The target is the thiosulfate sulfurtransferase GlpE: MSYAGDITPGQAWELLRDNPDAVLVDVRTEAEWRFVGVPDTTSIERPTALIEWVDGTGAPNPAFVEQLKQVLADRAGDSDAPVIFLCRSGQRSIGAATAATAAGFAPSYNVLEGFEGPLDAEGHRGGAGWRALGLPWRQS

The starting design is a 65-residue minibinder: QNEYDEYFKGMTDEEKRREYEENSLPSDEFFDRLPKQIKKGKEKGISVAEVIRRVVAANKRKRNQ

Co-folded model of the target and the binder:
């Protein structure tokens, strides 16, 4: 498998809550974090890491795996706890989960619909995803 | 320092709230265009913060038309 699979935002929340070493990794850009907001997992005492999959110019982040290793180094030992990847609508995070798996971090999951969800028929976001489900989030 | 911190530098909490409330969060057009505009700005020595200000200002003018 290139990664462990796709999960809904609700399933992602449950995995984070139920697995003490699980980590949510938001792979959007700094602009998205600053202007849209970020997931807030503090109520279940789990970390959310912010690691760009592509940088602010749109170029691949060559340090992605190294930054991921640094974030996950704070976990105990040889943790098999889930690593959960989230982007805007669930596309970039497939690449991130695949790269994490190739680097030896399993299981790595992709969050369907991401933070804001896909565009609907009227060209709007907000009908699906982390925020639309009512999961906690904050604007920095 | 984070290049995006410069954009928010000097804003009070009230100014930040007004920015989000009055101008809405950036659109798909903003996020589709921003990477290219940042790349062009870097080639010309224009800061990321200044690029963002220009894109936000352009979006405000378009929205008000």
């Amino acid at each position: 498998m290139s990664y462990a699979g796709d999960i809904t935002p609700g399933q992602a929340w449950e995995l984070l809550r139920d697995n003490p070493d699980a980590v949510l990794v938001d792979v959007r850009t700094e602009a998205e974090w600053r202007f849209v907001g970020v997931p807030d997992t503090t109520s279940i005492e789990r970390p959310t890491a912010l690691i760009e999959w592509v940088d602010g110019t749109g170029a691949p982040n060559p340090a992605f795996v190294e930054q991921l290793k640094q974030v996950l180094a704070d976990r105990a030992g040889d943790s098999d706890a889930p690593v959960i990847f989230l982007c805007r609508s669930g596309q970039r995070s497939i690449g991130a989960a695949t790269a994490a798996t190739a680097a030896g971090f399993a299981p790595s999951y992709n969050v369907l619909e991401g933070f804001e969800g896909p565009l609907d028929a009227e060209g709007h976001r907000g009908g699906a995803g982390w925020r639309a489900l009512g999961l906690p989030w904050r604007q920095s | 320092q984070n290049e995006y911190d410069e954009y928010f530098k000097g804003m009070t909490d009230e100014e930040k709230r007004r920015e989000y409330e009055e101008n809405s969060l950036p659109s798909d057009e903003f996020f589709d265009r921003l990477p290219k505009q940042i790349k062009k700005g870097k080639e010309k020595g224009i800061s990321v913060a200044e690029v963002i200000r220009r894109v936000v200002a352009a979006n405000k003018r378009k929205r008000n038309q």

The site centres on a target helix bearing Glu30, Ala31, Glu32, Arg34, Phe35 and Val36, with Thr57, Arg88, Arg125 and Gln139 on surrounding loops. All structures and outcomes here are computed, not measured, and real binding may differ. Every change is made in the binder, and each variant is built on and compared with the best design so far.

What does Leu34→Tyr do in helix 3? Computed binding goes down sharply. Leucine only grazes target Ala31, and the variant cannot be placed reliably on the target. So faint a contact explains little, though the larger ring may crowd the binder's own helices.

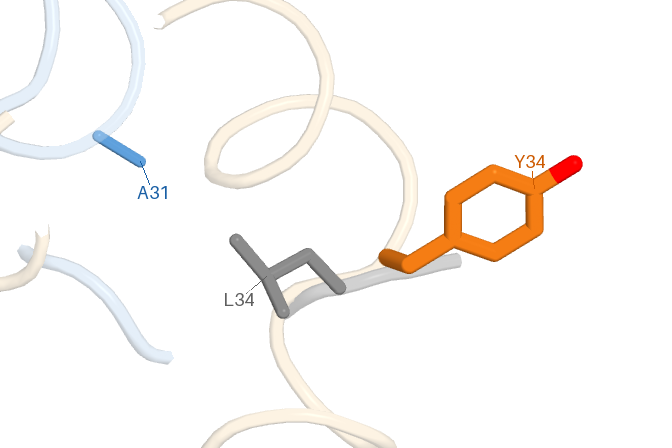
Leu34→Tyr near target Ala31, overlaid on the earlier pose, with the old side chain gray, the new one orange and the target blue. Dashes in these pictures mark polar contacts in a single prediction; a bond that most other predictions lack is treated as absent in the text.

How does Phe30→Tyr, in the same helix, fare? It is predicted to destabilize the complex greatly. Phenylalanine rests against target Phe35, while tyrosine yields no dependable arrangement. The added hydroxyl probably lands in a nonpolar space without a hydrogen-bond partner.

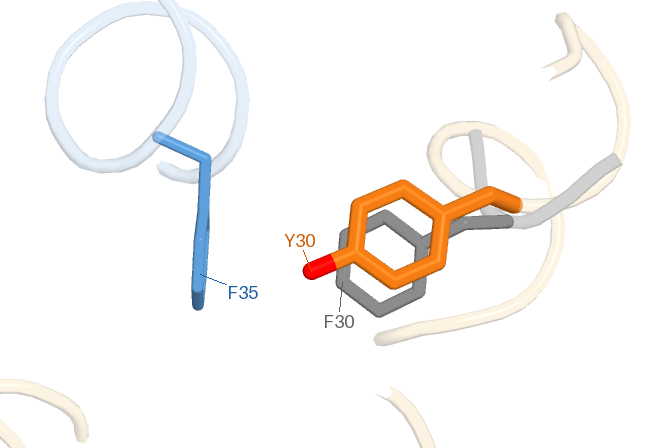
Phe30→Tyr beside target Phe35.

What follows from the charge reversal Asp5→Arg in helix 1? Computed binding goes down. Aspartate forms a salt bridge with target Arg34. Arginine would turn that attraction into repulsion, which may be why the binder's position becomes uncertain.

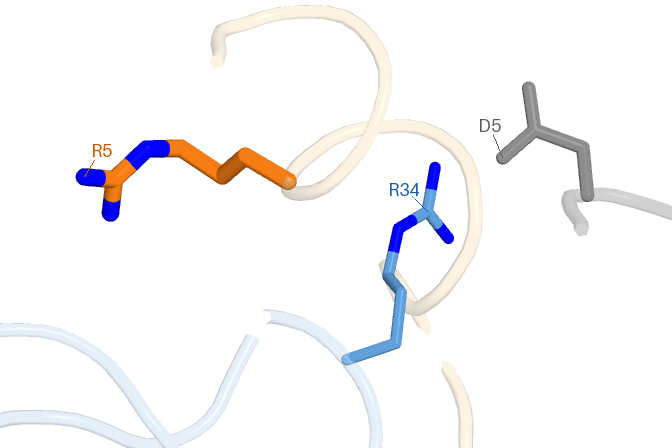
Asp5→Arg on the earlier pose, with target Arg34.

What about Ile52→Ala in helix 4? The complex is predicted to be much less stable. Isoleucine touches target Phe35, and with alanine no clear docking emerges. A lone methyl group is probably too short to cover its share of that ring.

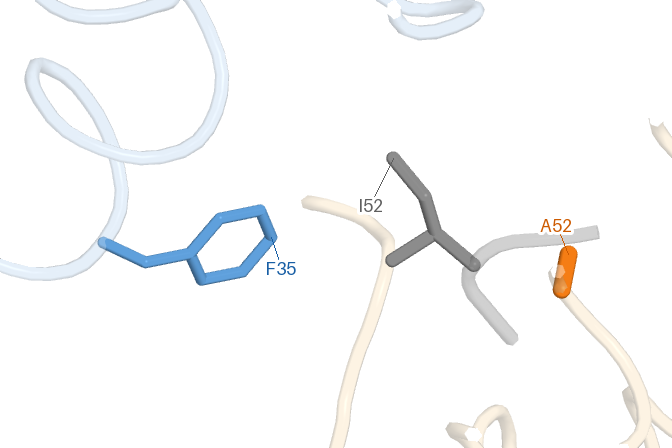
Ile52→Ala on the earlier pose, with target Phe35.

How does the complex respond to Tyr4→Phe in helix 1? Computed binding stays about level, and the change is not kept. Both rings lie against target Glu30, Ala31 and Arg34, and phenylalanine also reaches Phe35. The ring appears to do the work here, with little help from the hydroxyl.

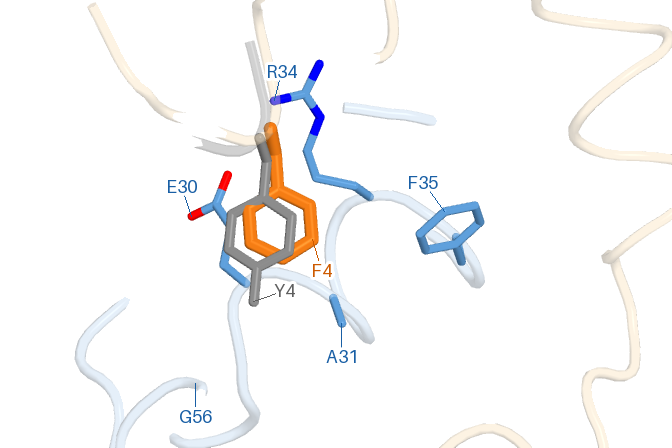
Tyr4→Phe among target Glu30, Ala31, Arg34 and Phe35.

What happens with Asp28→Arg in helix 3? Computed binding falls steeply. Aspartate makes salt bridges with target Arg88 and Arg125, whereas the variant has no settled position. Another positive charge is presumably repelled by that pair.

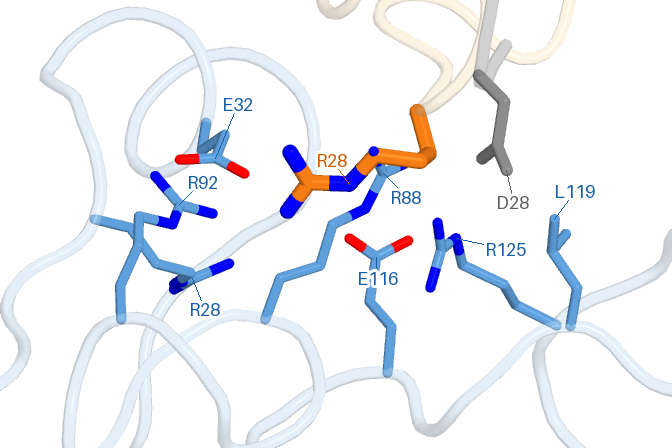
Asp28→Arg on the earlier pose, with target residues including Arg88 and Arg125.

What comes of Asn2→Ser/Glu3→Asp, where the opening loop enters helix 1? Computed binding goes up, and both changes are carried forward. Serine keeps asparagine's hydrogen bond to target Glu30 without its packing, and position 3 has no lasting contact either way. Elsewhere, binder Tyr4 gains target Phe35, binder Tyr20 hydrogen-bonds to the backbone of target Ser140, and binder Phe31 loses target Arg88. Serine and aspartate often suit the start of a helix, which may help, but neither change can be credited alone.

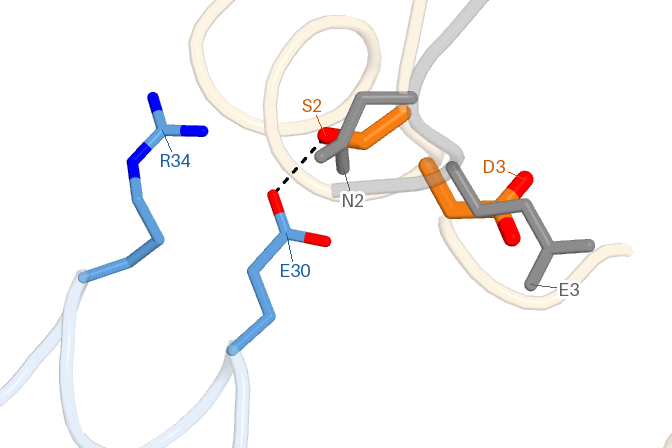
Asn2→Ser/Glu3→Asp with target Glu30 and Arg34.

Where does Tyr20→Phe in helix 2 lead? It is predicted to stabilize the complex and joins the best design so far. The ring gives up the hydrogen bond to target Ser140, stays against Gln139 and now meets Phe35. Binder Leu25 also gains target Phe35 as binder Val56 loses it, and binder Lys39 picks up target Thr57. Without its hydroxyl, the ring may be freer to settle on the nonpolar patch.

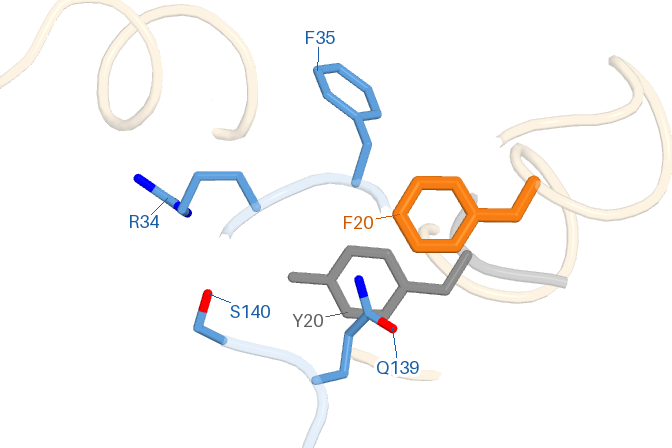
Tyr20→Phe with target Arg34, Phe35, Gln139 and Ser140.

What is the effect of Leu25→Pro, in the loop between helices 2 and 3? Computed binding rises, and the change is kept. Leucine lies against target Phe35, whereas proline lies against Val36. Binder Phe20 now extends to target Val36 and Gly37, and binder Lys16 gains a backbone hydrogen bond to target Gln139. Proline restricts the backbone and may hold the loop in a shape that fits this surface.

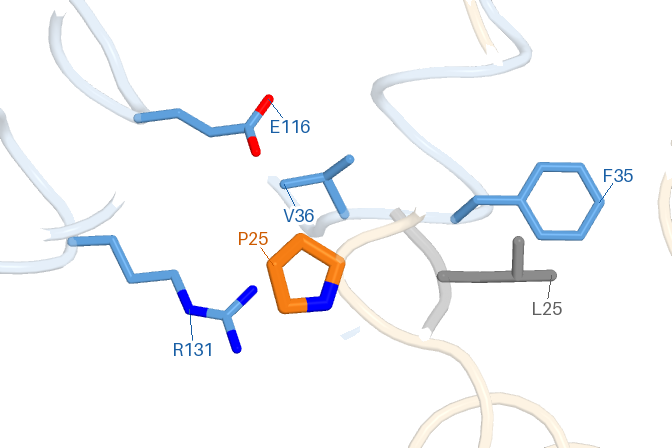
Leu25→Pro, with the old binder overlaid on the new pose, near target Phe35, Val36, Glu116 and Arg131.

How does Val55→Ala in helix 4 turn out? It strongly destabilizes the predicted complex. Valine has no regular contact with the target, yet the variant cannot be placed with confidence. The contacts do not explain this; valine may support the binder's own fold.

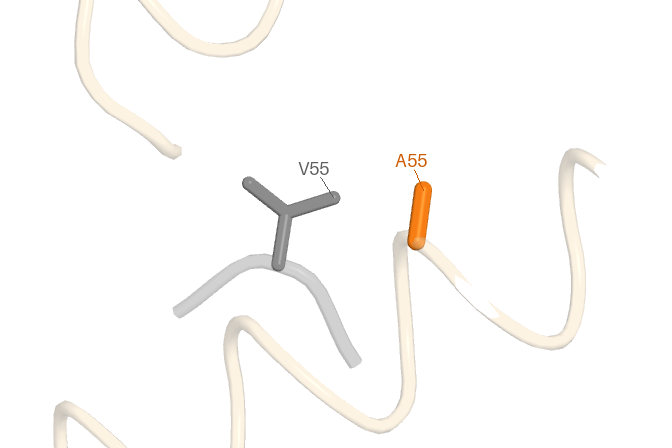
Val55→Ala on the earlier pose, with no target residue near enough to draw.

What if Phe20→Tyr restores the hydroxyl in helix 2? Computed binding drops a long way. Phenylalanine by now nestles among target Phe35, Val36, Gly37, Trp137 and Gln139, and tyrosine gives no trustworthy pose. Earlier designs do dock with tyrosine, so the snugger setting that comes with binder Pro25 may leave less room for a hydroxyl.

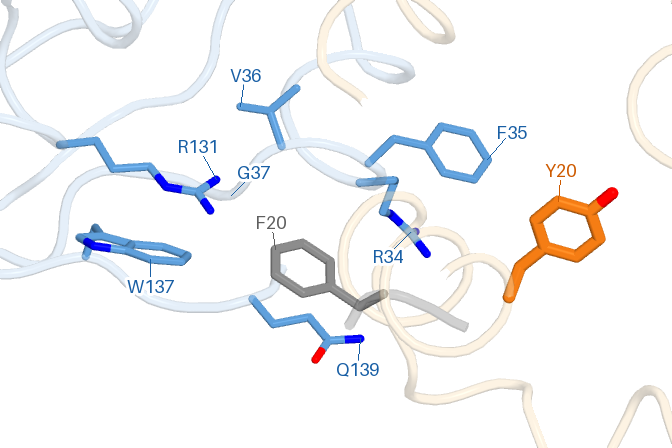
Phe20→Tyr on the earlier pose, with target residues including Phe35, Val36, Gly37, Trp137 and Gln139.

What does Glu19→Ala/Ser24→Gly do in helix 2 and the following loop? It is predicted to destabilize the complex severely. Glutamate has no stable target contact, but serine hydrogen-bonds to the backbone of target Phe35. Glycine lacks serine's hydroxyl and may loosen the loop, which could account for the uncertain docking, though the two effects cannot be separated.

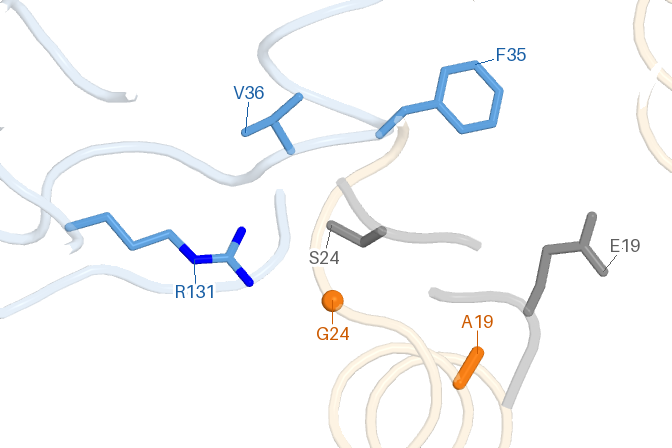
Glu19→Ala/Ser24→Gly on the earlier pose, with target Phe35, Val36 and Arg131.

And Asp13→Pro/Glu19→Ala, both in helix 2? Computed binding goes down greatly. Neither original residue steadily touches the target, so contacts do not explain the loss of a clear pose. Proline may disturb the helix, or Glu19→Ala, shared with the previous variant, may be costly; neither is tested alone.

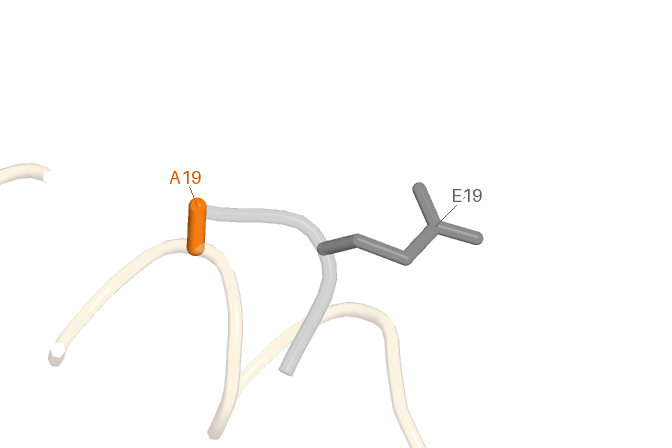
Glu19→Ala on the earlier pose, with no target residue near enough to draw.

What does Asp5→Trp bring to helix 1? The predicted complex is heavily destabilized. Aspartate sits near the like-charged target Glu30 but pairs with Arg34, and with tryptophan the binder finds no definite seat. Both replacements tried here remove the negative charge, suggesting that the salt bridge outweighs the nearby repulsion.

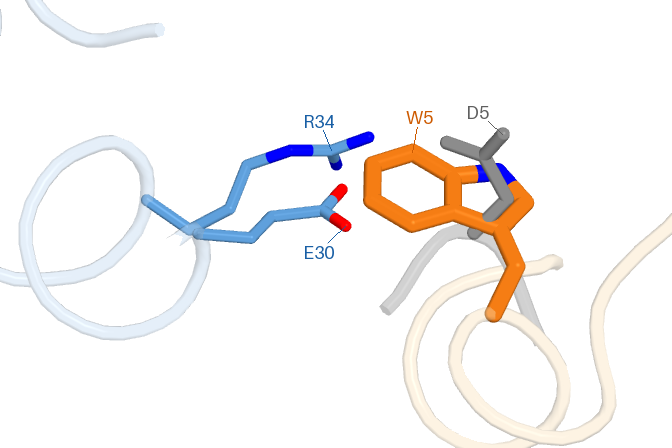
Asp5→Trp on the earlier pose, with target Glu30 and Arg34.

How does Lys42→Glu in helix 3 compare? Computed binding is far lower. Lysine merely brushes target Thr57, too little to explain why the variant's placement becomes unreliable. The reversal might upset charge pairing within the binder.

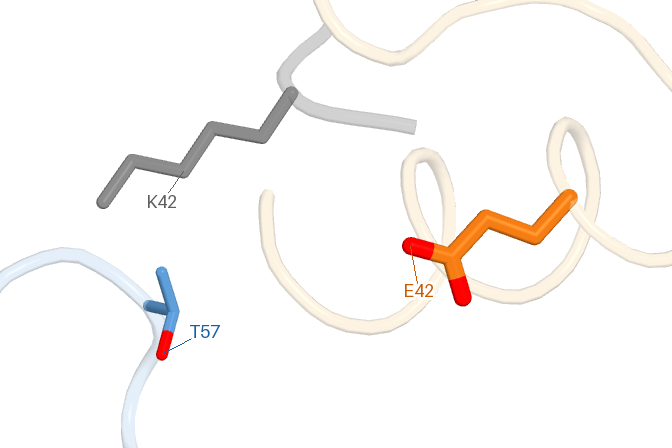
Lys42→Glu on the earlier pose, with target Thr57.

What results from Phe31→Lys, also in helix 3? Computed binding goes down sharply. The ring covers target Ala31, Glu32 and Val36, while the lysine variant has no convincing fit. Although lysine could in principle pair with Glu32, a flexible, charged chain probably cannot replace that broad nonpolar face.

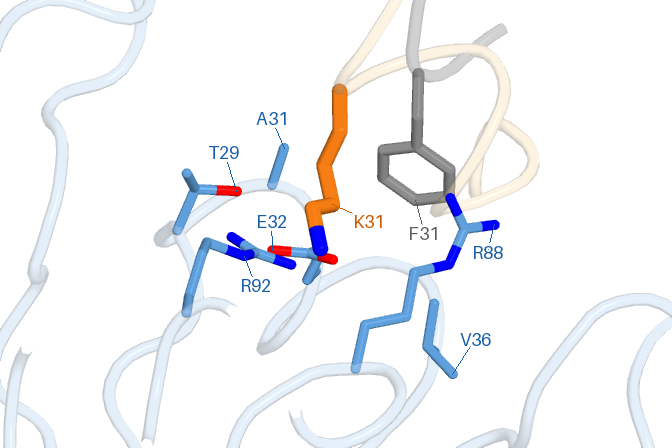
Phe31→Lys on the earlier pose, with target residues including Ala31, Glu32, Val36 and Arg88.

The best design overall carries Asn2→Ser/Glu3→Asp/Tyr20→Phe/Leu25→Pro. Its computed binding is far above that of the start, and its interface is predicted with confidence.

Its sequence is: QSDYDEYFKGMTDEEKRREFEENSPPSDEFFDRLPKQIKKGKEKGISVAEVIRRVVAANKRKRNQ

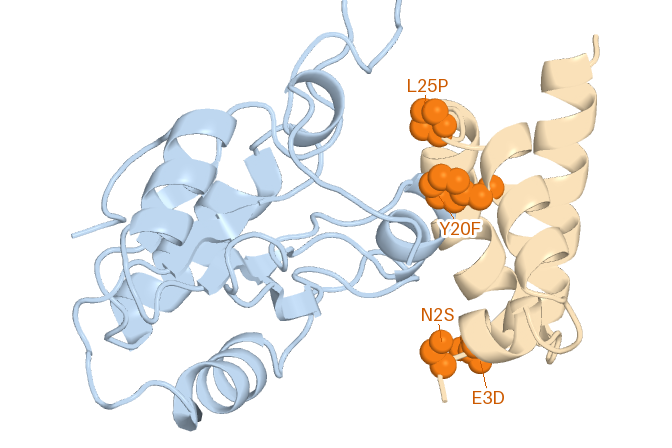
The final complex, with the target pale blue, the binder pale orange and the side chains that differ from the start as orange spheres.

The predictions favor a binder that surrounds target Phe35 and Val36 with aromatic and other hydrophobic side chains: here Tyr4, Tyr7, Phe8, Phe20, Pro25, Pro26, Phe30, Phe31, Ile52 and Val56. They prefer phenylalanine at binder positions 20, 30 and 31, proline at 25 and isoleucine's bulk at 52, while either tyrosine or phenylalanine serves at 4. Around that patch, they favor acidic residues at binder position 5, facing target Arg34, and at 28, facing target Arg88 and Arg125. Binder Ser2 and Ser24 supply hydrogen bonds to target Glu30 and the backbone of Phe35, respectively.

The predictions argue against a hydroxyl at binder position 20 or 30, lysine at 31, and loss of either salt-bridging aspartate. They also favor keeping binder Leu34, Lys42 and Val55, since a residue that scarcely meets the target is not necessarily free to change.